# Shaping a minibinder against a Bacteroides gp53-like domain

The target was a gp53-like domain-containing protein from Bacteroides.

Target sequence: NLSLNGYAKLNNGLLVQWGRVGGSSTASYSVTMPTSFYNTEYKIFATVYKPSSDSAVYSSSPLAINKTVSRFYLNRNYASGGTTGLSQESWDWFAIGR

Starting minibinder: NEEEKERYIEMILERAEEFFEEAQELLGEDDLFDTEKFKRELSRKLRRLFKKGIDPNSEEFMQELREILAEVILSAAEEAERKKQ

Modelled complex:
């Protein structure tokens, strides 16, 4: 039974965190993580909630920018026919690091 | 439709693979994660989810998708931890 935002610290020092962000018209989502990583080298994986059914399929991973040990901003891009924009969809994110 | 589902699943699998490969680089260890195994597990669970017929725009679908992703990611991390013991 996983909480919507949570984390798991493993014996080998690996820390996994997850959550959901979305429903905003802003260019970047501020994501405050449940706990802090040791440094800012952690990696982010995010997936769009709604399956893409149109030509606005996101051709690159969302960018995690302005990272601190406890917060990052998720820049949610899409590309369609040479045009780019920001998705207003909800995104599930996962982070891994120490 | 079926083509949209396949594209969506492939997108998730590609991003998950990138995620595990980047985590290996962060930790400085080759072959820490069995990415092919976790891609297969993720693919199987995603296809089973789509077969349930749940509205992809519903909160129920979102919750199940999140649980699948968390389960597979945590399982991969736990397996990697055991390899080092």
């Amino acid at each position: 039974n996983l909480s919507l935002n949570g984390y798991a610290k493993l014996n080998n020092g690996l820390l996994v965190q997850w959550g959901r962000v979305g429903g905003s018209s802003t260019a970047s989502y501020s994501v405050t993580m449940p706990t802090s990583f040791y440094n800012t080298e952690y990696k982010i994986f995010a997936t769009v909630y709604k399956p893409s059914s149109d030509s606005a399929v996101y051709s690159s991973s969302p960018l995690a920018i302005n990272k601190t040990v406890s917060r990052f901003y998720l820049n949610r891009n899409y590309a369609s026919g040479g045009t780019t924009g920001l998705s207003q969809e909800s995104w599930d994110w996962f982070a891994i690091g120490r | 439709n079926e083509e949209e589902k396949e594209r969506y699943i492939e997108m998730i699998l590609e991003r998950a693979e990138e995620f595990f490969e980047e985590a290996q680089e962060l930790l400085g260890e080759d072959d820490l994660f069995d990415t092919e195994k976790f891609k297969r597990e993720l693919s199987r669970k995603l296809r089973r989810l789509f077969k349930k017929g749940i509205d992809p725009n519903s909160e129920e679908f979102m919750q199940e998708l999140r649980e699948i992703l968390a389960e597979v990611i945590l399982s991969a991390a736990e397996e990697a931890e055991r390899k080092k013991q």

All structures and effects on binding here were computed predictions, plausible but not measured.

## The first and third helices

The first variant combined E18N and A77F. Binder Glu18, in helix 1, had no stable contact, while Ala77, in helix 3, grazed target Leu10, Leu14 and Val16. The pair was predicted to be unfavorable for binding, so the starting design remained the parent, the design on which the next variant was built. The complex could not be modelled with confidence. A phenyl ring may have been too bulky at position 77, although that substitution was not tested alone.

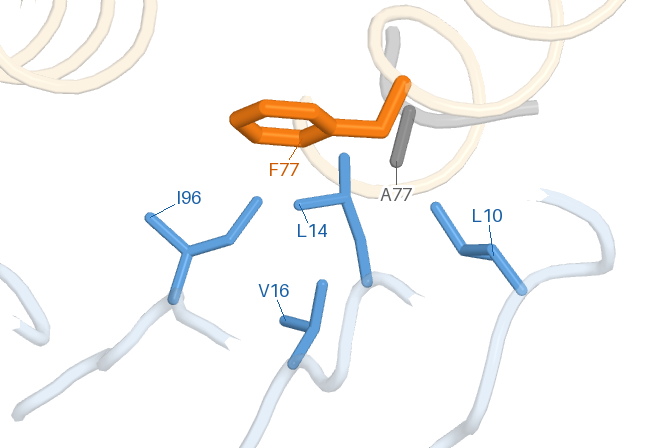
A77F beside target Leu10, Leu14, Val16 and Ile96, with the old side chain gray, the new one orange and target residues blue. Throughout, dashed lines are the polar contacts of just the one model drawn; some don't hold up in repeat predictions, and the text doesn't count them.

Next came Y8E with L69V. Binder Tyr8 lay against target Val48 and Pro51 and hydrogen-bonded to the backbone of Val48 and Tyr49, while binder Leu69 rested on target Phe45, Thr47 and Phe94. Given these substitutions, the binder was expected to bind far worse, and they were dropped. No reliable bound arrangement emerged. Trading a ring for a carboxylate and shortening a hydrophobic side chain could each have cost packing.

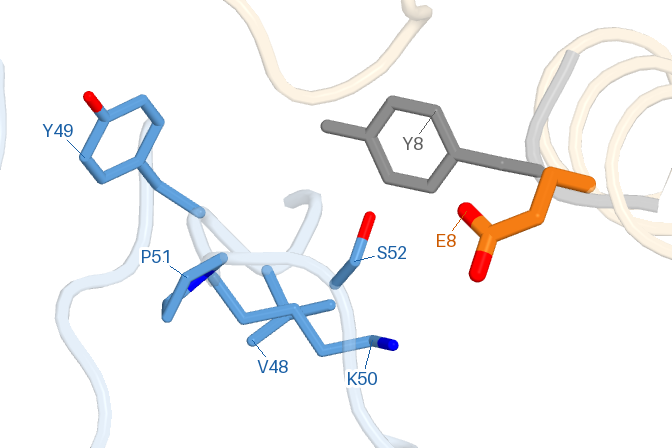
Y8E beside the target stretch from Val48 to Ser52.

A77G and K84E altered the end of helix 3, where binder Ala77 lightly touched target Leu10, Leu14 and Val16, and binder Lys84 just reached target Asn12. The prediction was looser binding, and the parent stayed. Again the binder's placement was uncertain. Glycine could have destabilized the helix, but the charge reversal might also have contributed.

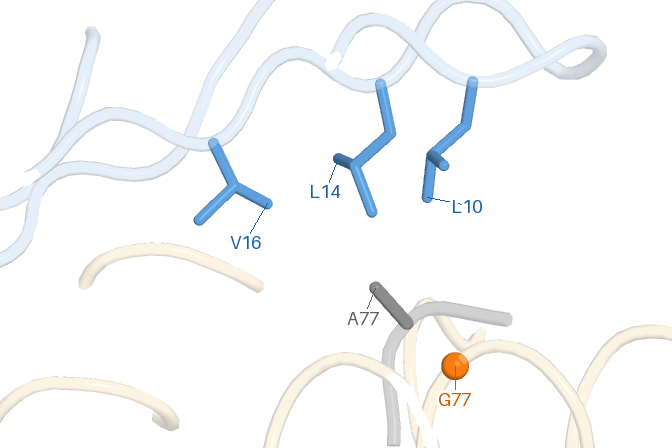
A77G, laid onto the parent's pose, near target Leu10, Leu14 and Val16.

L65H changed a helix 3 leucine that only brushed target Tyr49. In the modelling this variant outperformed the parent as a binder, and it became the new parent. His65 hydrogen-bonded to target Asp92, suggesting that a polar group made better use of this site. Helix 1 also adjusted: binder Tyr8 exchanged its hydrogen bonds to the target backbone for one to Thr47, and binder Ile12 met target Phe45.

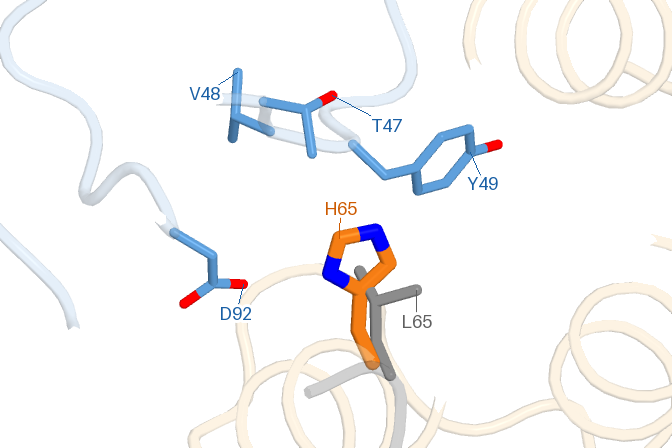
L65H among target Thr47, Val48, Tyr49 and Asp92.

## Along helix 1

F19L and L26E were made together. Binder Phe19 spanned target Lys43 to Phe45 and Phe94 to Ile96, and binder Leu26 touched target Glu41 and Gly97, with a backbone hydrogen bond to Arg98. As modelled, the pair appeared to impair binding severely and was discarded. Leu19 no longer reached target Phe94 or Ala95, and Glu26 sat near the like-charged target Glu41. Lost coverage of the sheet and charge repulsion were both plausible causes.

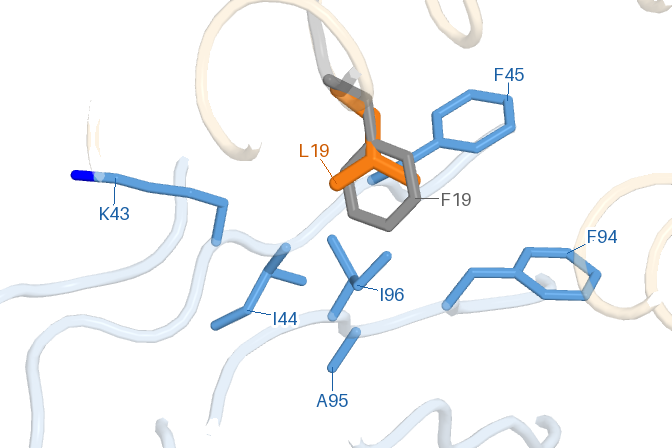
F19L over target Lys43, Ile44, Phe45, Phe94, Ala95 and Ile96.

Y8H replaced the binder tyrosine that now hydrogen-bonded to target Thr47 and leaned on Val48 and Tyr49. Once it was made, the predicted interaction was strengthened, and His8 was carried forward. The histidine nestled against target Val48, Lys50 and Pro51, while binder Phe50 and Pro56 gained contacts with target Pro51 and Lys50, respectively. A smaller ring may have let this target loop settle against the binder while keeping a flat packing face, which glutamate lacked.

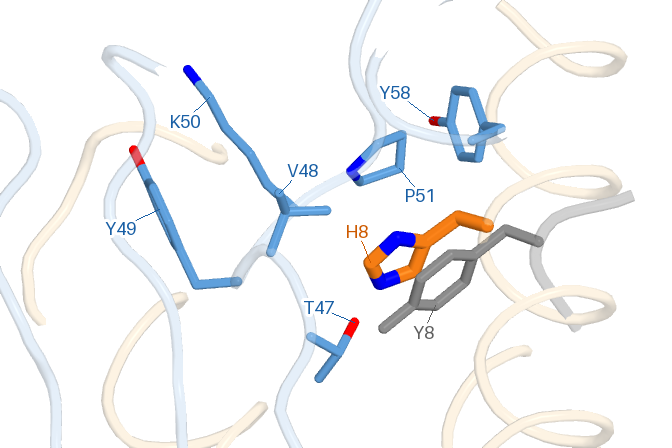
Y8H with target Thr47 through Pro51 and Tyr58.

## Helix 3 around target Trp18 and Arg20

L74N put an amide where a binder leucine had lain against target Val16 and Trp18. It was computed to be strongly unfavorable for binding, and the leucine stayed. With no dependable model of the complex, the new contacts were unknown, but a polar side chain was probably a poor partner for these hydrophobic strand residues.

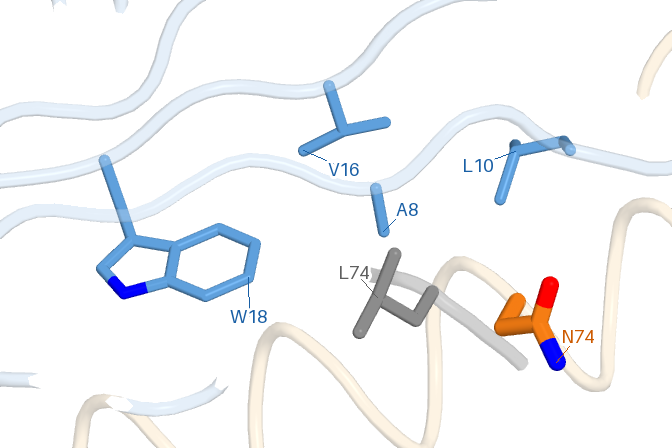
L74N facing target Ala8, Leu10, Val16 and Trp18.

R66Q removed a positive charge. Binder Arg66 had contacted target Leu4, Trp18 and Asp92 and hydrogen-bonded to the Leu4 backbone, close to target Arg20. With glutamine, the binder was predicted to bind better, and this variant became the parent. Gln66 kept the Leu4 bond and added one to the backbone of target Gly19, and binder Glu59 formed a salt bridge with target Arg20. The neutral amide likely relieved repulsion without sacrificing hydrogen bonding.

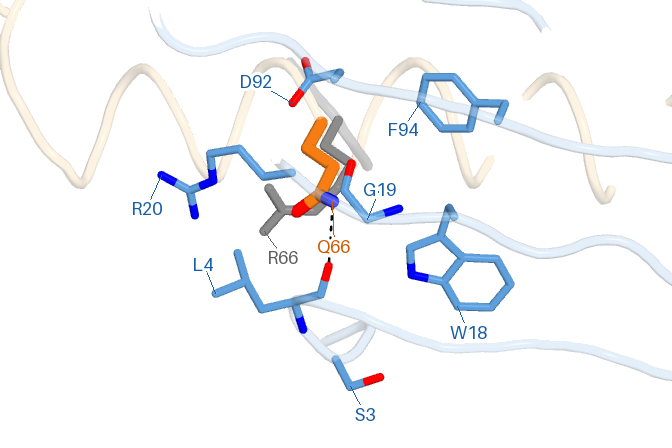
R66Q near target Leu4, Trp18, Gly19, Arg20 and Asp92.

One turn earlier in the helix, M62F replaced a methionine that rested on target Tyr49. The model pointed to looser binding, so methionine was retained. Phe62 made a backbone hydrogen bond to target Arg20 but did not pack against Tyr49, and binder His8 lost touch with target Val48 and Lys50. The rigid ring perhaps fitted beside this loop less easily than a flexible chain.

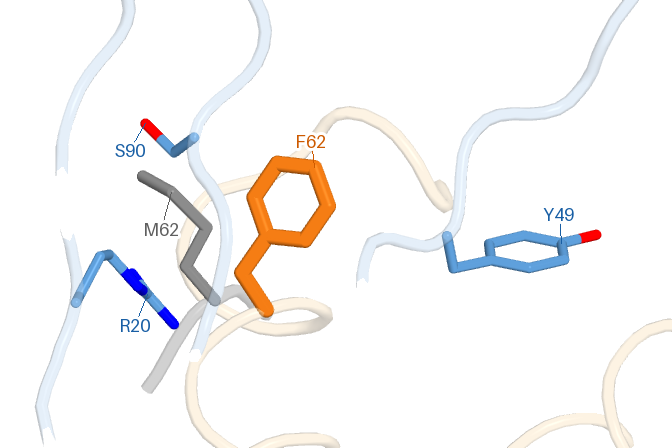
M62F with target Arg20, Tyr49 and Ser90.

## The edge and face of the target sheet

L26T and L27A trimmed the end of helix 1, where binder Leu26 touched target Glu41 and Gly97, and binder Leu27 touched target Leu14 and Arg98. The parent was predicted to remain the better binder. Thr26 kept only the Glu41 contact, Ala27 had no lasting partner, and the salt bridge to target Arg20 disappeared. The shorter side chains seemingly could not reach across this edge.

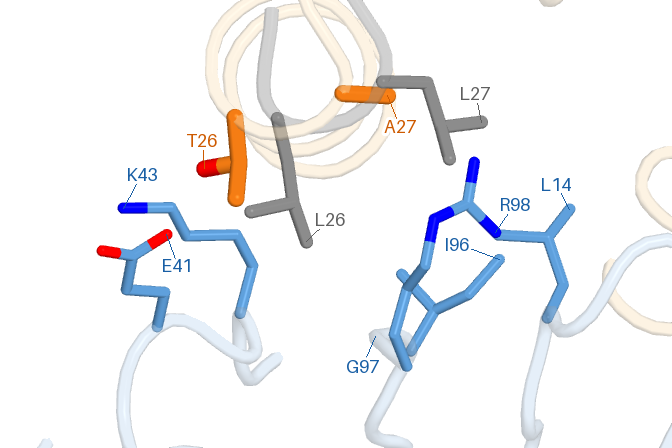
L26T and L27A near target Leu14, Glu41, Gly97 and Arg98.

E71W and L74F brought aromatic rings into helix 3. Binder Glu71 had skimmed target Leu2, and binder Leu74 had covered target Val16 and Trp18. The modelled pair appeared to impair binding and was not kept. Trp71 found no stable contact, while Phe74 met target Ala8 in place of the leucine's partners. Taken with L74N, this suggested that position 74 needed a particular shape as well as hydrophobicity, though the tryptophan may have shared the blame.

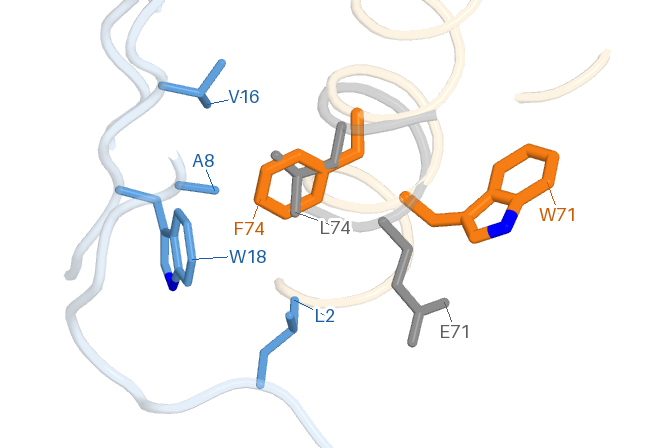
L74F and E71W beside target Leu2, Ala8, Val16 and Trp18.

I12V was paired with A70S. Binder Ile12 sat on target Thr47, and binder Ala70 made glancing contact with target Leu2, Trp18 and Phe94. With both changes made, the computed interaction was undermined, and the parent stood. Val12 only grazed target Phe45 and Thr47. Ser70 reached target Trp18, but binder Leu74 lost its contact with that ring. Thinner hydrophobic packing under either helix could have been responsible.

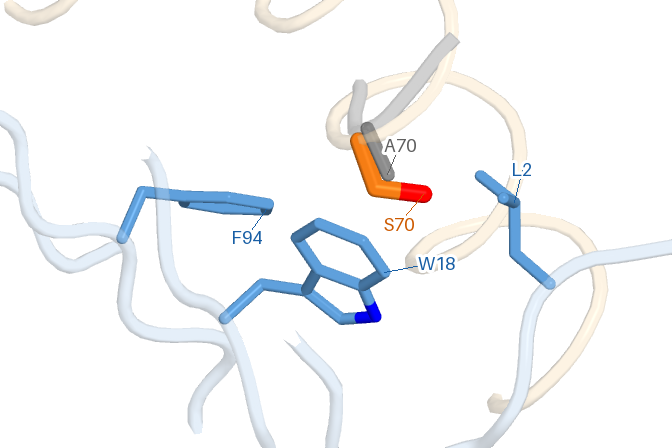
A70S with target Leu2, Trp18 and Phe94.

A16M lengthened a helix 1 alanine that touched target Phe45. It was predicted to be about neutral for binding and was not carried forward. Met16 touched the same phenylalanine and nothing new, so the site apparently had room for a longer chain but offered it no further partner.

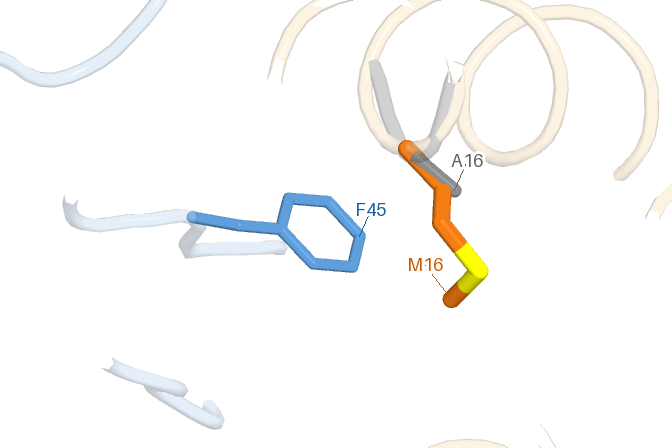
A16M beside target Phe45.

## The target loops and their neighboring strands

E81D and K84L lay near the binder's C-terminus. Binder Glu81 contacted target Leu10, Asn11 and Asn12, hydrogen-bonding to the backbone of both asparagines and to the Asn11 side chain, whereas binder Lys84 had no consistent partner. Given this pair, the binder was expected to bind better, and both substitutions were kept. Asp81 hydrogen-bonded along the target backbone from Asn11 through Leu14, and Leu84 lay against target Leu14. Binder Phe33, Glu78 and Gln85 also joined the interface. The shorter acid probably sat more snugly among the backbone amides of this turn.

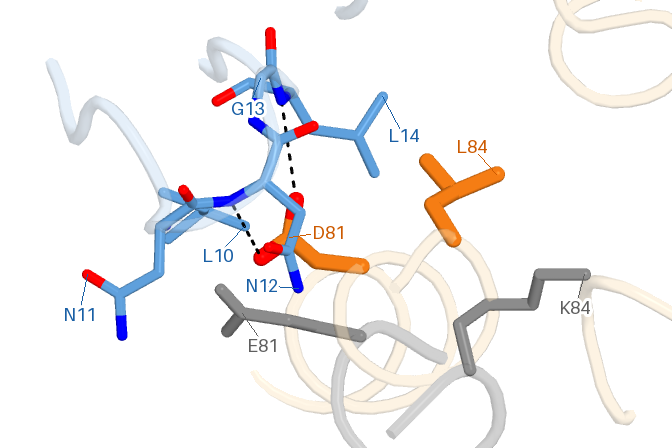
E81D and K84L at the target turn from Leu10 to Leu14.

The next variant carried N57D and A70I. Binder Asn57, in the loop before helix 3, hydrogen-bonded to target Lys50, and binder Ala70 scarcely reached target Leu2 and Phe94. The prediction was tighter binding, making this the parent. Asp57 formed a salt bridge with Lys50, and Ile70 settled against target Trp18. Serine had also reached that ring, so any benefit at position 70 presumably came from the larger nonpolar surface. The shares of charge pairing and packing could not be separated.

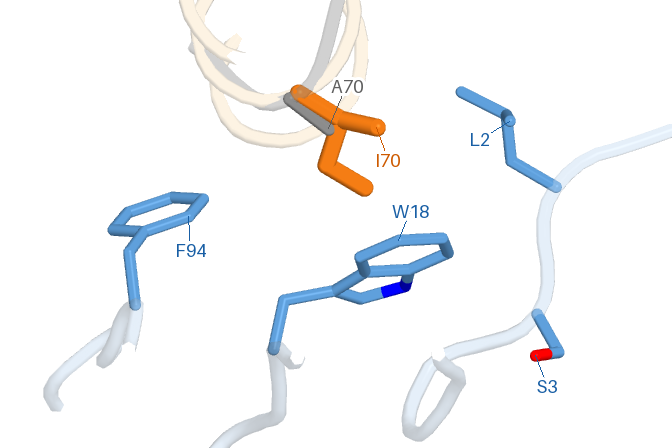
A70I near target Leu2, Ser3, Trp18 and Phe94.

D81E restored the longer acid where binder Asp81 had engaged the target backbone from Asn11 to Leu14. The parent was computed to be the better binder and was retained. Glu81 lost the bonds to target Gly13 and Leu14, binder Leu84 came off target Leu14, and binder Phe33 came off target Ile96. This reversal isolated a contribution from aspartate: with charge unchanged, side-chain length evidently mattered.

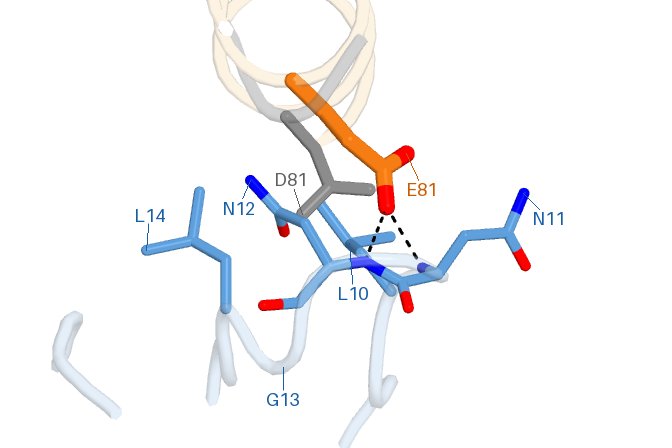
D81E with target Leu10, Asn11, Asn12, Gly13 and Leu14.

## Across from target Lys43 to Ser61

E22M replaced a helix 1 glutamate lying against target Lys43. In the model it appeared to impair binding, and it was set aside. Met22 still touched Lys43, so the local contacts did not explain the result. Losing a negative charge near the lysine may have mattered, as may the loss of binder Arg15's hydrogen bond to the backbone of target Val57.

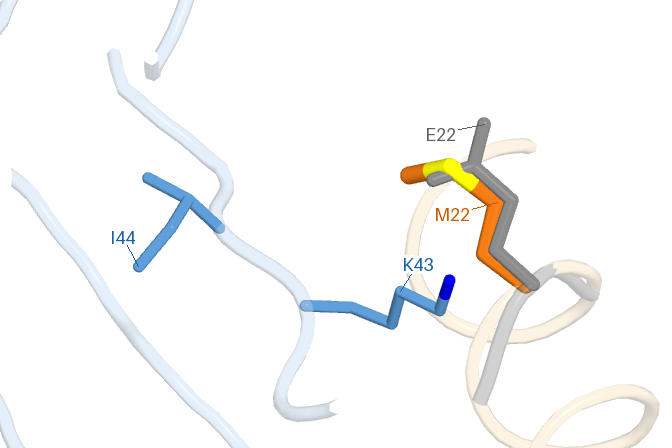
E22M beside target Lys43 and Ile44.

K5P came with F61I. Binder Lys5, early in helix 1, brushed target Pro51, and binder Phe61, in helix 3, leaned on target Tyr49 and Lys50. Once both were made, the predicted interaction was weakened, and neither was kept. Pro5 remained a marginal contact, Ile61 had no steady one, and the salt bridge from binder Asp57 to target Lys50 was lost. Removing the ring likely loosened the hold on this loop, though proline could also have disturbed the helix.

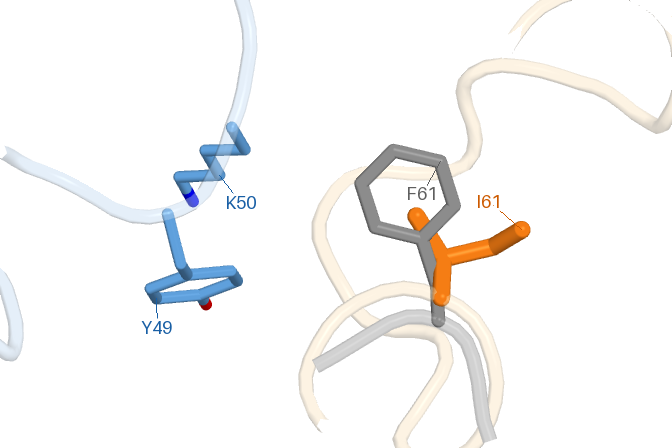
F61I beside target Tyr49 and Lys50.

R15W exchanged a helix 1 arginine that lay along target Phe45 and Ser61 and hydrogen-bonded to the backbone of Val57 and Ser60. It was predicted to be highly unfavorable for binding and was rejected. Trp15 contacted target Phe45, Ala46, Thr47 and Phe94 and hydrogen-bonded to the Ala46 backbone. However, the arginine's bonds were gone, binder Arg7 and Met11 left target Tyr58, and binder Glu4 left target Ser53. The bulky indole seemed to gain local packing by displacing the start of the helix.

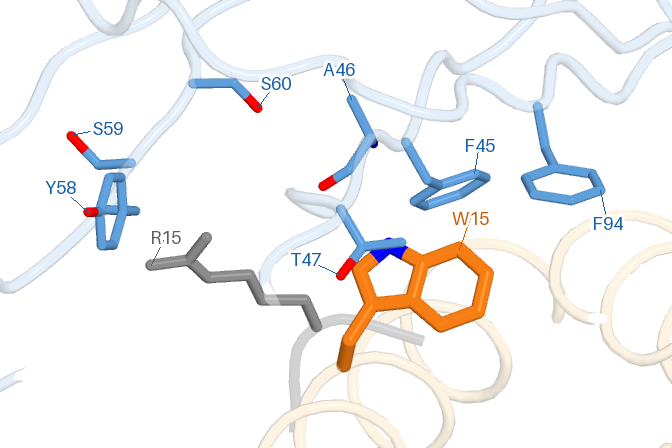
R15W among target Phe45, Ala46, Thr47, Tyr58, Ser60 and Phe94.

## The whole interface

The best design carried Y8H, N57D, L65H, R66Q, A70I, E81D and K84L. Its interface was modelled confidently, and it was predicted to bind far better than the starting design.

Final sequence: NEEEKERHIEMILERAEEFFEEAQELLGEDDLFDTEKFKRELSRKLRRLFKKGIDPDSEEFMQEHQEILIEVILSAAEEADRKLQ

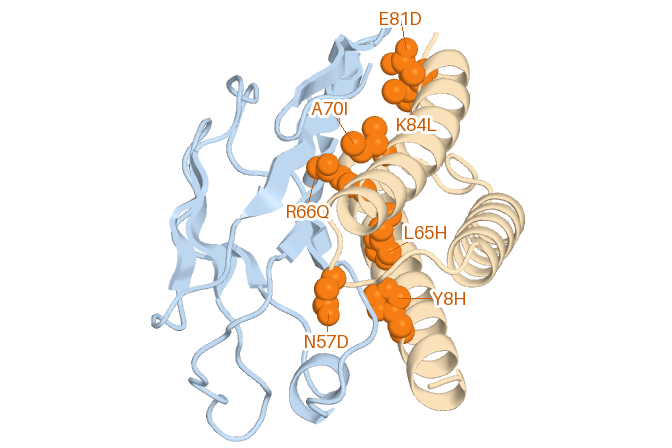
The final complex, with the target pale blue, the binder pale orange and side chains that differ from the start as orange spheres.

The predictions favored a hydrophobic center fitted to the target sheet. Binder Phe19, Leu69 and Ile73 covered the patch around target Phe45 and Phe94, binder Ile70 and Leu74 covered the one around target Val16 and Trp18, and binder Ile12, Leu26 and Leu27 extended the packing outward. The target loop from Val48 to Pro51 was best served by a compact ring at binder position 8, a flexible methionine at 62 and, on the evidence of paired substitutions, phenylalanine at 61 and an acid at 57.

Around that center, the models preferred polar side chains able to reach the target backbone: arginine at binder position 15, neutral glutamine at 66, and aspartate at 81, with Leu84 alongside. They also preferred histidine at 65, which first bonded to target Asp92 and in the final complex to the Tyr49 backbone.

The substitutions the predictions argued against most clearly were a polar residue like asparagine at binder position 74 and tryptophan at 15, followed by phenylalanine at 62, methionine for Glu22, the longer acid at 81 and arginine close to target Arg20. Paired variants warned, less certainly, against shrinking the hydrophobic contact residues, placing an acid beside target Glu41, and replacing binder Ala77 with either glycine or a large ring.